Mutations in an antibody Fv designed against fumarate hydratase

The target was fumarate hydratase from Enterobacterales, possibly a single domain of it: MDTDDQRREQVDQEVGCAVRRLIEENKAIDRDHLVAMLQLIQRDEAGTPREAALAAAAQLVALGK

The starting Fv, numbered sequentially along each chain, was: VH: QVQLVQSGAEVKKPGSSVKVSCKASGGTSSFYITGWVRQAPGQGLEWMGVIAASYDVTDYPQRFQGRVTITADESTATAYMELRSLRSDDTAVYYCARLEIDFDTNTKSYYWGQGTLVTVSS VL: DIQMTQSPSSLSASVGDRVTITCRASDMIYRFLNWYQHKPGEAPKLLIYSADTLHTGVPSRFSGSGSGTDFTLTINNLQPEDFATYYCQQLYAYPSSFGGGTKVEIK

In silico complex, binder last:
């Protein structure tokens, strides 16, 4: 498993994490809620290893419909 | 550091097409997207669309939908923007811009190409 | 689509001045806002990303603030090299969009 594959998996995991958080908070699962949730988690994780994957996940979801 | 080098200036006739290239050289990144922006004479910056090549995703503003195609060749680190059915008001400097997110440093970096002048005249 | 309203469209200032440029988004964009400096004949240069984060190598006299819909770029102690046009860009919703620009001219 190369580093690029591992980092793509990290991005996918952060999208899943945000979906789970929306479910737990009884919020709609859609693009806008996902982007906002990923940004919220990213701010809480500033300076941690997760920060970049959260930022990338938010950018990826922002491209969605 | 990443450097973006664009293809040279072009003079085109109305009704034709132009395809501008944008080659990235330098280091690689964990996540990147490439956008295209233009500036017509005396005007501001105008967004034309984006590609996330490793995810096979593109997006275009409605005003360009059907006229613009953004593609990428990851083997050559090159993105392309093709604008079809050219009109005189498509005369502009066209820029590629690349967002990179570095997982090692937790930083975002934004790089811009040098610009490509496309002149559309009869 | 999200429109960005940037003001003023131009301003005149002297070396040493503090200048303030604002952008307002037509809808919530949280902190997904960049500021660029653009000089004739050059590519745009990133100054600030994520509303308030200074890009590497940018002088600390530049600062950004705001979240939600209202954002501000401040240039303290204006220098001769700061005379340029400045743009904001939202990256929250695609298609992305820019403000109309603010030309900063020498008084």
């Amino acid at each position: 498993m190369d580093t690029d594959d591992q980092r793509r998996e990290q991005v996918d995991q952060e999208v899943g994490c945000a979906v789970r958080r929306l479910i737990e908070e009884n919020k709609a699962i859609d693009r806008d809620h996902l982007v906002a949730m990923l940004q919220l988690i990213q701010r809480d994780e500033a300076g941690t290893p997760r920060e970049a994957a959260l930022a990338a996940a938010a950018q990826l979801v922002a491209l969605g419909k | 550091q990443v450097q973006l080098v664009q293809s040279g200036a072009e003079v085109k006739k109305p009704g034709s097409s132009v395809k501008v290239s944008c080659k990235a050289s330098g280091g690689t990144s964990s996540f990147y997207i490439t956008g295209w922006v233009r500036q017509a004479p005396g005007q501001g910056l105008e967004w034309m669309g984006v590609i996330a090549a490793s995810y096979d995703v593109t997006d275009y503003p409605q005003r360009f939908q059907g006229r613009v195609t953004i593609t990428a060749d990851e083997s050559t680190a090159t993105a392309y923007m093709e604008l079809r059915s050219l009109r005189s008001d498509d005369t502009a400097v066209y820029y590629c811009a690349r967002l990179e997110i570095d997982f090692d440093t937790n930083t975002k970096s934004y790089y811009w190409g040098q610009g490509t002048l496309v002149t559309v005249s009869s | 689509d999200i429109q960005m309203t940037q003001s003023p469209s131009s301003l005149s200032a002297s070396v040493g001045d503090r200048v303030t440029i604002t952008c307002r988004a037509s809808d919530m964009i949280y902190r997904f806002l960049n500021w660029y400096q653009h000089k004739p004949g050059e590519a745009p240069k990133l100054l600030i990303y994520s509303a308030d984060t200074l890009h590497t190598g940018v002088p600390s006299r530049f600062s950004g603030s705001g979240s939600g819909t209202d954002f501000t770029l401040t240039i303290n102690n204006l220098q001769p090299e700061d005379f340029a046009t400045y743009y904001c860009q939202q990256l929250y919703a695609y298609p992305s969009s820019f403000g109309g620009g603010t030309k900063v001219e020498i008084k």

All structures and binding outcomes here were predicted by computation, and none was measured.

Round 1 mutated heavy isoleucine 33 to valine and heavy isoleucine 101 to glutamate. Heavy Ile33 had grazed target Gln59 and Leu63, while heavy Ile101 had packed against target Ala52, Ala55 and Ala56. Introducing the pair brought a predicted decline in binding, and the starting design remained the parent. Heavy Val33 grazed only target Gln59, and heavy Glu101 lost target Ala52. A carboxylate probably suited the nonpolar alanine patch poorly, although either mutation could have been responsible.

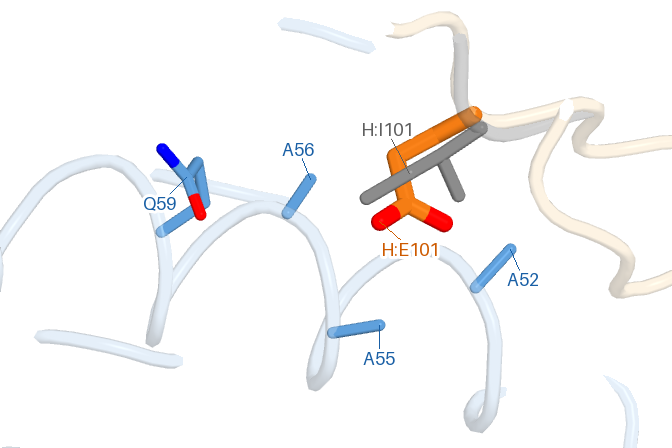
Heavy isoleucine 101 to glutamate beside target Ala52, Ala55, Ala56 and Gln59, with the old side chain gray, the new one orange and target residues blue. The close-ups each come from a single predicted structure, whose polar contacts are dashed; the discussion ignores those that don't recur across predictions.

Round 2 changed light alanine 93 to aspartate, at a site that had only brushed target Arg31. The calculation suggested essentially unchanged binding, and the parent was kept. The aspartate formed a salt bridge with that arginine, while light Tyr92 lost its backbone hydrogen bond to it and gained a bond to target Asp32. The polar exchanges may have canceled out.

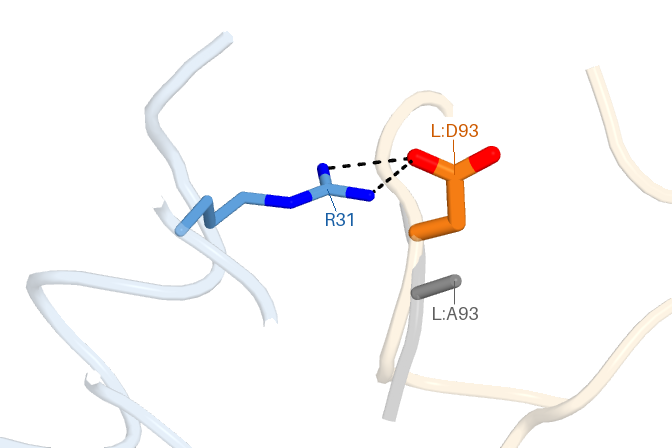
Light alanine 93 to aspartate beside target Arg31.

Round 3 combined heavy isoleucine 33 to leucine with light tyrosine 30 to alanine. The isoleucine had skimmed target Gln59 and Leu63, and the tyrosine had rested on target Ala36. The computed verdict was stabilizing for binding, and this variant became the parent. Heavy Leu33 kept the same faint contacts, and light Ala30 just reached target Gln39. Heavy Phe31 gained target Leu60, while heavy Val50 lost target Leu63. These shifts neither explained the gain nor separated the two mutations.

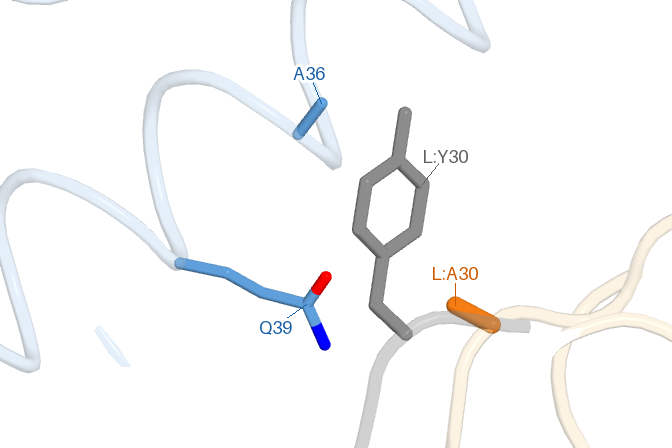
Light tyrosine 30 to alanine beside target Ala36 and Gln39.

Round 4 mutated light tyrosine 94 to asparagine. The tyrosine had packed on target Ala62 and Leu63, with its backbone hydrogen-bonded to target Lys65. The variant's predicted affinity was lower than the parent's, and it was dropped. The asparagine still lay against target Leu63 and bonded to the backbone of target Ala62, Leu63 and Gly64. Those bonds, made in competition with water, apparently could not replace the ring's broad packing.

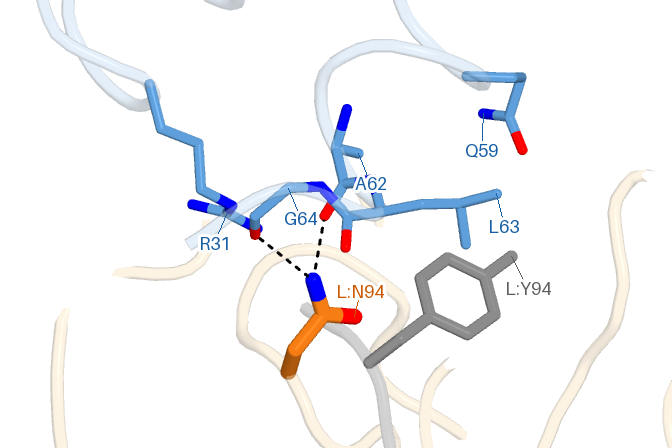
Light tyrosine 94 to asparagine beside target Arg31, Gln59, Ala62, Leu63 and Gly64.

Round 5 paired heavy valine 57 to leucine with light isoleucine 29 to valine. Heavy Val57 had packed on target Leu63, whereas light Ile29 had made no lasting contact. The model left the interface about as strong as before, and the parent stayed. Heavy Leu57 only grazed target Leu60, and light Val29 remained out of contact. The lost packing on target Leu63 seemed to matter little.

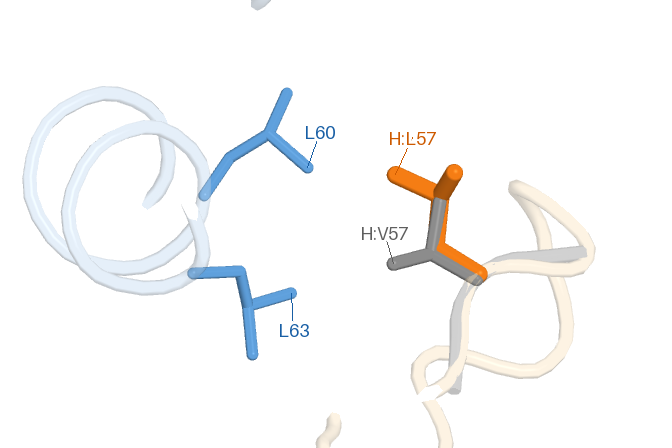
Heavy valine 57 to leucine beside target Leu60 and Leu63.

Round 6 changed heavy phenylalanine 103 to tyrosine. The phenylalanine had nestled among target Arg7, Gln10, Val11, Ala52, Ala53 and Ala56. The predicted change in binding was a large decrease, and the mutation was discarded. The tyrosine held no stable contact, and heavy Ser30 lost its hold on target Arg7. This largely nonpolar site probably had neither room nor a hydrogen-bond partner for the added hydroxyl.

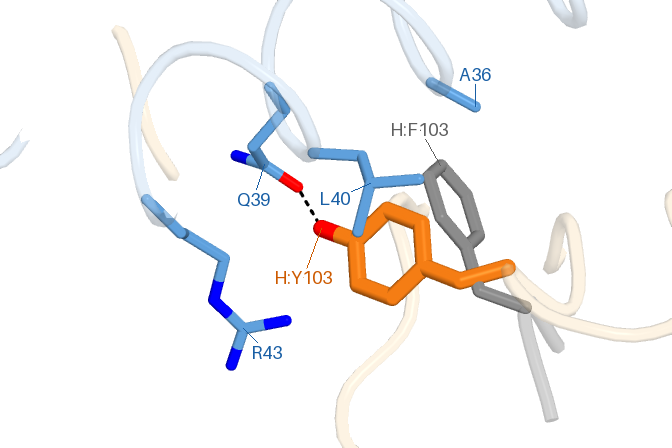
Heavy phenylalanine 103 to tyrosine, with the old binder superposed on the new pose and target Ala36, Gln39, Leu40 and Arg43 drawn.

Round 7 mutated heavy alanine 52 to glutamine and heavy threonine 58 to isoleucine. The alanine had made marginal contact with target Leu63, and the threonine had no regular partner. Together they gave a predicted improvement in binding and were carried forward. Heavy Gln52 packed on target Leu63, while heavy Ile58 stayed off the target. Heavy Tyr55 gained hydrogen bonds to target Asp12 and the backbone of target Arg8, although heavy Ser30 lost one to target Arg7. A better-seated CDR-H2 loop was a plausible cause, but neither mutation was tested alone.

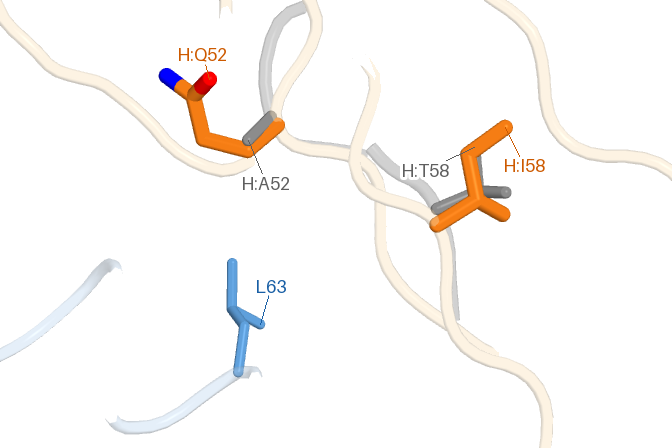
Heavy alanine 52 to glutamine and heavy threonine 58 to isoleucine, with target Leu63.

Round 8 changed heavy tyrosine 110 to alanine, at a CDR-H3 position with no persistent target contact. The prediction suggested better binding, and the variant became the parent. The alanine also stayed clear of the target. Heavy Leu33 and Ile101 now packed on target Gln59 in place of heavy Leu99, and heavy Phe31 moved from target Leu60 to Val11. The benefit was presumably indirect, perhaps because removing the ring let the loop settle differently.

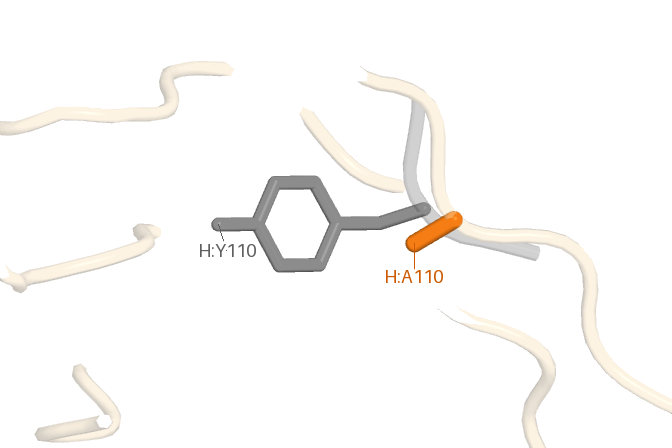
Heavy tyrosine 110 to alanine, with no target residue near enough to draw.

Round 9 combined heavy phenylalanine 103 to threonine with light tyrosine 94 to leucine. The phenylalanine had covered target Arg7, Ala52, Ala53 and Ala56, and the tyrosine target Ala62 and Leu63. The pair was computed to destabilize binding and was not kept. Heavy Thr103 packed only on target Ala52. Light Leu94 retained target Leu63 and the backbone bond to target Lys65 but lost target Ala62. Both smaller side chains covered less surface, so either may have contributed.

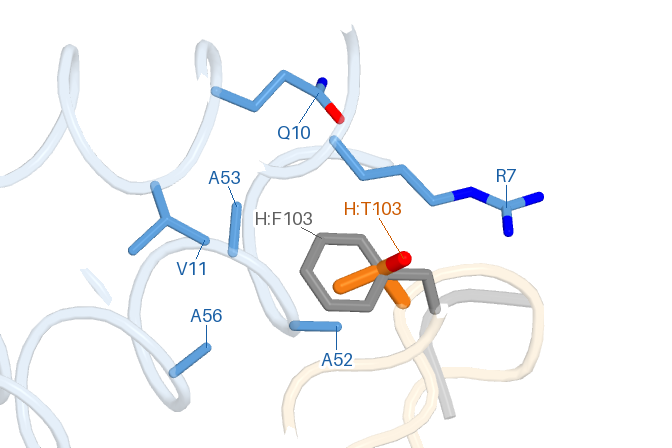
Heavy phenylalanine 103 to threonine beside target Arg7, Gln10, Val11, Ala52, Ala53 and Ala56.

Round 10 mutated heavy tyrosine 55 to aspartate. The tyrosine had packed on target Arg8 and Leu60 and hydrogen-bonded to target Asp12. The variant's modelled affinity was far below the parent's, and it was set aside. No reliable binding pose emerged, so new contacts could not be assigned. Aspartate lacked the ring and the donor hydroxyl, and its charge may also have repelled target Asp12.

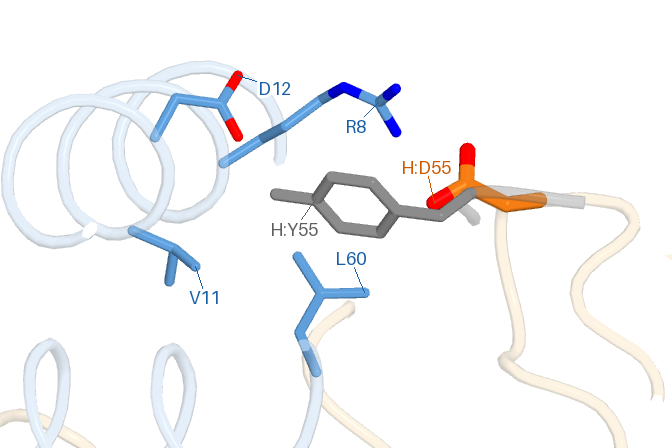
Heavy tyrosine 55 to aspartate, superposed on the parent's pose, beside target Arg8, Val11, Asp12 and Leu60.

Round 11 paired heavy phenylalanine 31 to tyrosine with heavy phenylalanine 103 to glycine. Heavy Phe31 had lain on target Val11 and Ala56, and heavy Phe103 on target Arg7, Ala52, Ala53 and Ala56. The model indicated a weaker interface, so the parent was retained. Heavy Gly103 scarcely reached target Ala52. Heavy Tyr31 spread over the vacated surface, covering all of those residues and hydrogen-bonding to target Gln10. One ring apparently could not do the work of two, though the tyrosine's own effect was not isolated.

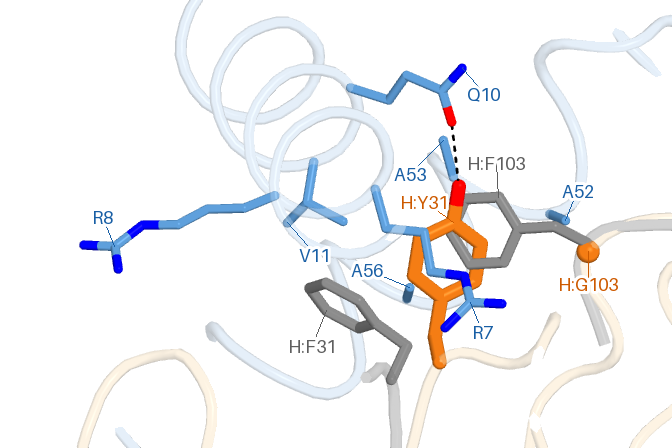
Heavy phenylalanine 31 to tyrosine and heavy phenylalanine 103 to glycine beside target Arg7, Arg8, Gln10, Val11, Ala52, Ala53 and Ala56.

Round 12 mutated heavy tyrosine 32 to tryptophan and heavy tyrosine 55 to isoleucine. The former had brushed target Gln59, and the latter had engaged target Arg8, Asp12 and Leu60. Predicted binding decreased sharply, and both mutations were dropped. The variant could not be placed on the target with confidence. As in round 10, losing the ring and hydroxyl of heavy Tyr55 was a likely cause, but the bulky tryptophan may have shared the blame.

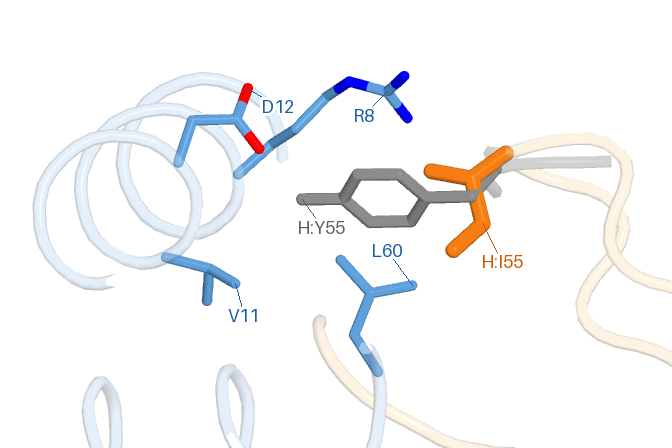
Heavy tyrosine 55 to isoleucine, superposed on the parent's pose, beside target Arg8, Val11, Asp12 and Leu60.

Round 13 changed heavy isoleucine 101 to tyrosine. The isoleucine had sat on target Ala52, Ala55, Ala56 and Gln59. Introducing the ring produced a steep predicted decline in binding, and the parent stood. The tyrosine kept only target Ala52 and Ala55, while light Phe32 lost target Ala58 and light Tyr92 lost target Val35. Taken with round 1, this suggested that the flat helical patch favored a compact aliphatic side chain.

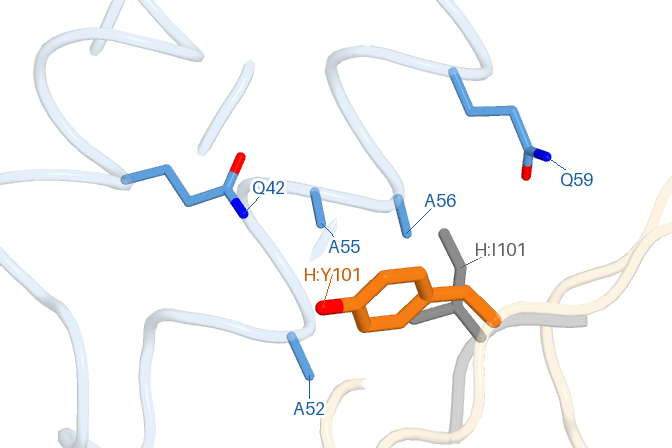
Heavy isoleucine 101 to tyrosine beside target Gln42, Ala52, Ala55, Ala56 and Gln59.

Round 14 combined heavy phenylalanine 103 to aspartate with light phenylalanine 32 to glutamine. The heavy-chain ring had occupied its site between target Arg7 and the alanines, and the light-chain ring had packed on target Val35, Gln39 and Ala58. The calculation suggested poorer binding, and neither mutation was adopted. Heavy Asp103 formed a salt bridge with target Arg7, and light Gln32 merely grazed target Gln39. The ion pair probably could not offset the combined loss of aromatic packing.

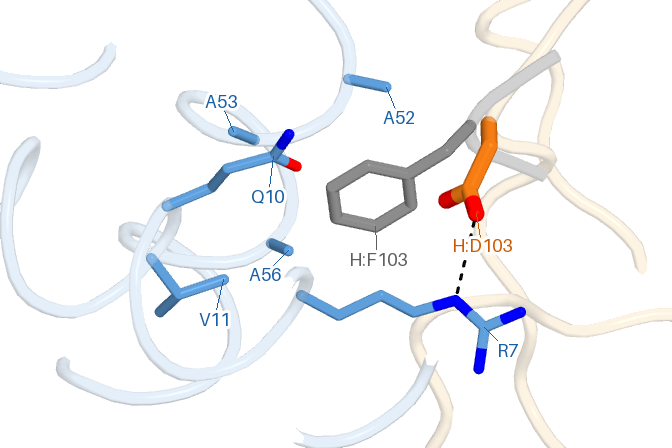
Heavy phenylalanine 103 to aspartate beside target Arg7, Gln10, Val11, Ala52, Ala53 and Ala56.

Round 15 mutated heavy glutamine 52 to tryptophan, at a site that had packed on target Leu63. The computed verdict was strongly destabilizing, and the glutamine stayed. The tryptophan reached target Gln59, Leu60 and Leu63, but heavy Ile101 lost target Gln59, and heavy Phe31 shifted from target Ala56 toward Arg7 and Arg8. The indole probably made its extra contacts by displacing better-placed neighbors.

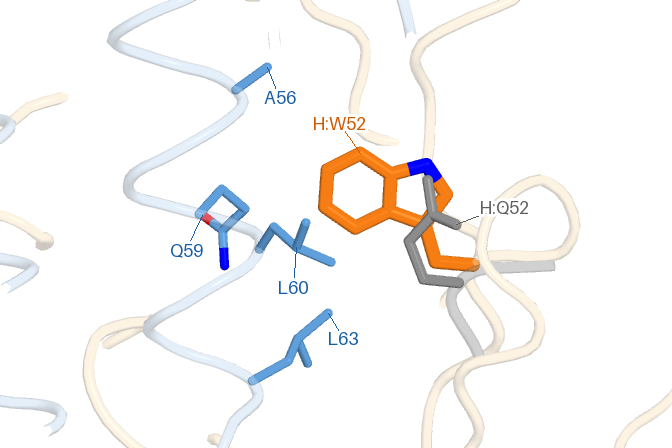
Heavy glutamine 52 to tryptophan beside target Ala56, Gln59, Leu60 and Leu63.

Round 16 changed heavy leucine 33 to threonine. The leucine had packed on target Gln59. The variant's expected affinity was lower than the parent's, so the leucine was retained. The threonine touched the same residue, and the contacts did not account for the decline. A smaller, more polar side chain may have filled the space less well.

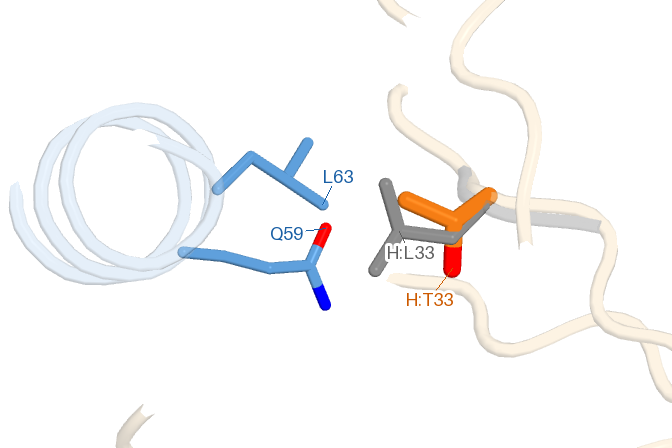
Heavy leucine 33 to threonine beside target Gln59 and Leu63.

Round 17 mutated heavy valine 57 to isoleucine. The valine had rested against target Leu63. In the model the interface strength stayed about the same, and the parent was kept. The isoleucine made the same contact. Together with round 5, this suggested that the position tolerated modestly larger aliphatic residues without profiting from them.

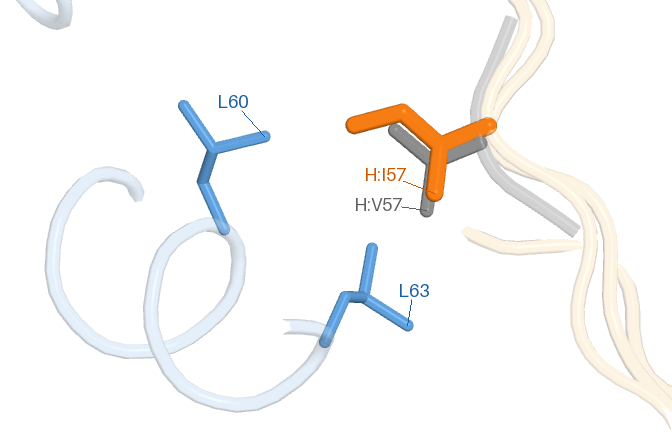
Heavy valine 57 to isoleucine beside target Leu60 and Leu63.

Round 18 paired heavy asparagine 106 to serine with light tyrosine 92 to serine. The asparagine had packed on target Glu51 and bonded to the backbone of target Ala52. The tyrosine had packed on target Val35 and bonded to target Asp32 and, through its backbone, to target Arg31. The predicted change in binding was a decrease, and the pair was dropped. Heavy Ser106 preserved the asparagine's contacts, whereas light Ser92 only skimmed target Ala62, and light Phe32 lost target Val35. The light-chain mutation was the likelier cause, though it was not tested alone.

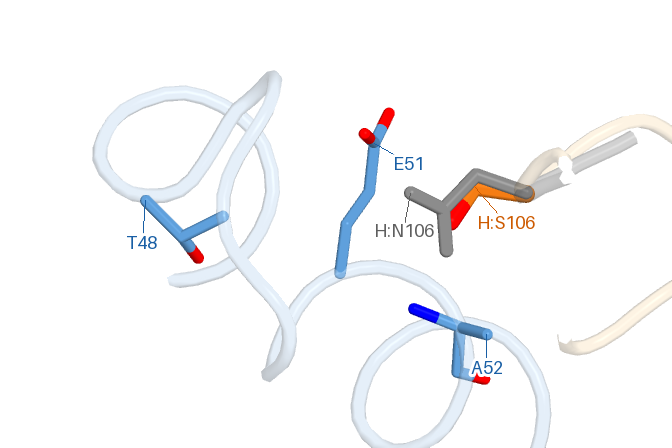
Heavy asparagine 106 to serine beside target Thr48, Glu51 and Ala52.

The best design was the parent from round 8, which carried heavy Leu33, Gln52, Ile58 and Ala110 and light Ala30. It was predicted to bind far better than the starting Fv, with a confidently modelled interface. Its sequence was: VH: QVQLVQSGAEVKKPGSSVKVSCKASGGTSSFYLTGWVRQAPGQGLEWMGVIQASYDVIDYPQRFQGRVTITADESTATAYMELRSLRSDDTAVYYCARLEIDFDTNTKSAYWGQGTLVTVSS VL: DIQMTQSPSSLSASVGDRVTITCRASDMIARFLNWYQHKPGEAPKLLIYSADTLHTGVPSRFSGSGSGTDFTLTINNLQPEDFATYYCQQLYAYPSSFGGGTKVEIK

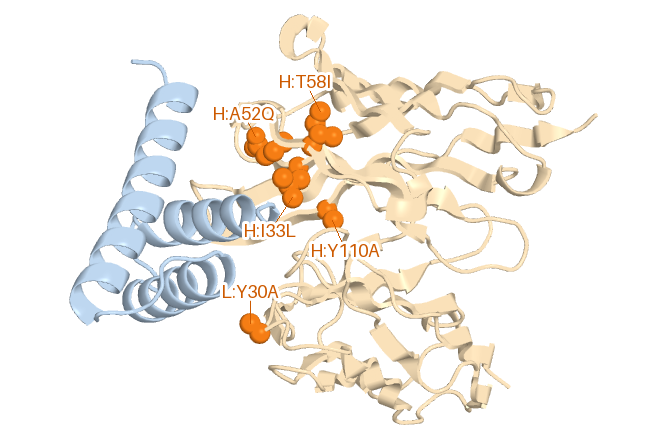
The final complex, with the target pale blue, the binder pale orange and side chains that differ from the start as orange spheres.

Overall, the predictions favored close nonpolar packing on the target's helices. The clearest preferences were heavy Phe103 between target Arg7 and the alanines, compact heavy Ile101 on the alanine patch, and heavy Tyr55 with its ring on target Arg8 and Leu60 and its hydroxyl available to target Asp12. They also favored light Tyr94 over target Ala62 and Leu63, and leucine over threonine at heavy 33. Paired mutations gave less direct support for the rings of light Phe32 and Tyr92 around target Val35. Heavy Phe31, Asp59 and Asn106 completed the interface at target Val11, Lys65 and Ala52, respectively.

The predictions accommodated glutamine at heavy 52 and several aliphatic residues at heavy 57, and favored alanine over tyrosine at heavy 110, away from the target. They disfavored a hydroxyl on the heavy 103 ring, bulky aromatics at heavy 52 or 101, and trading interface rings for small polar or charged residues, even when new hydrogen bonds or salt bridges formed.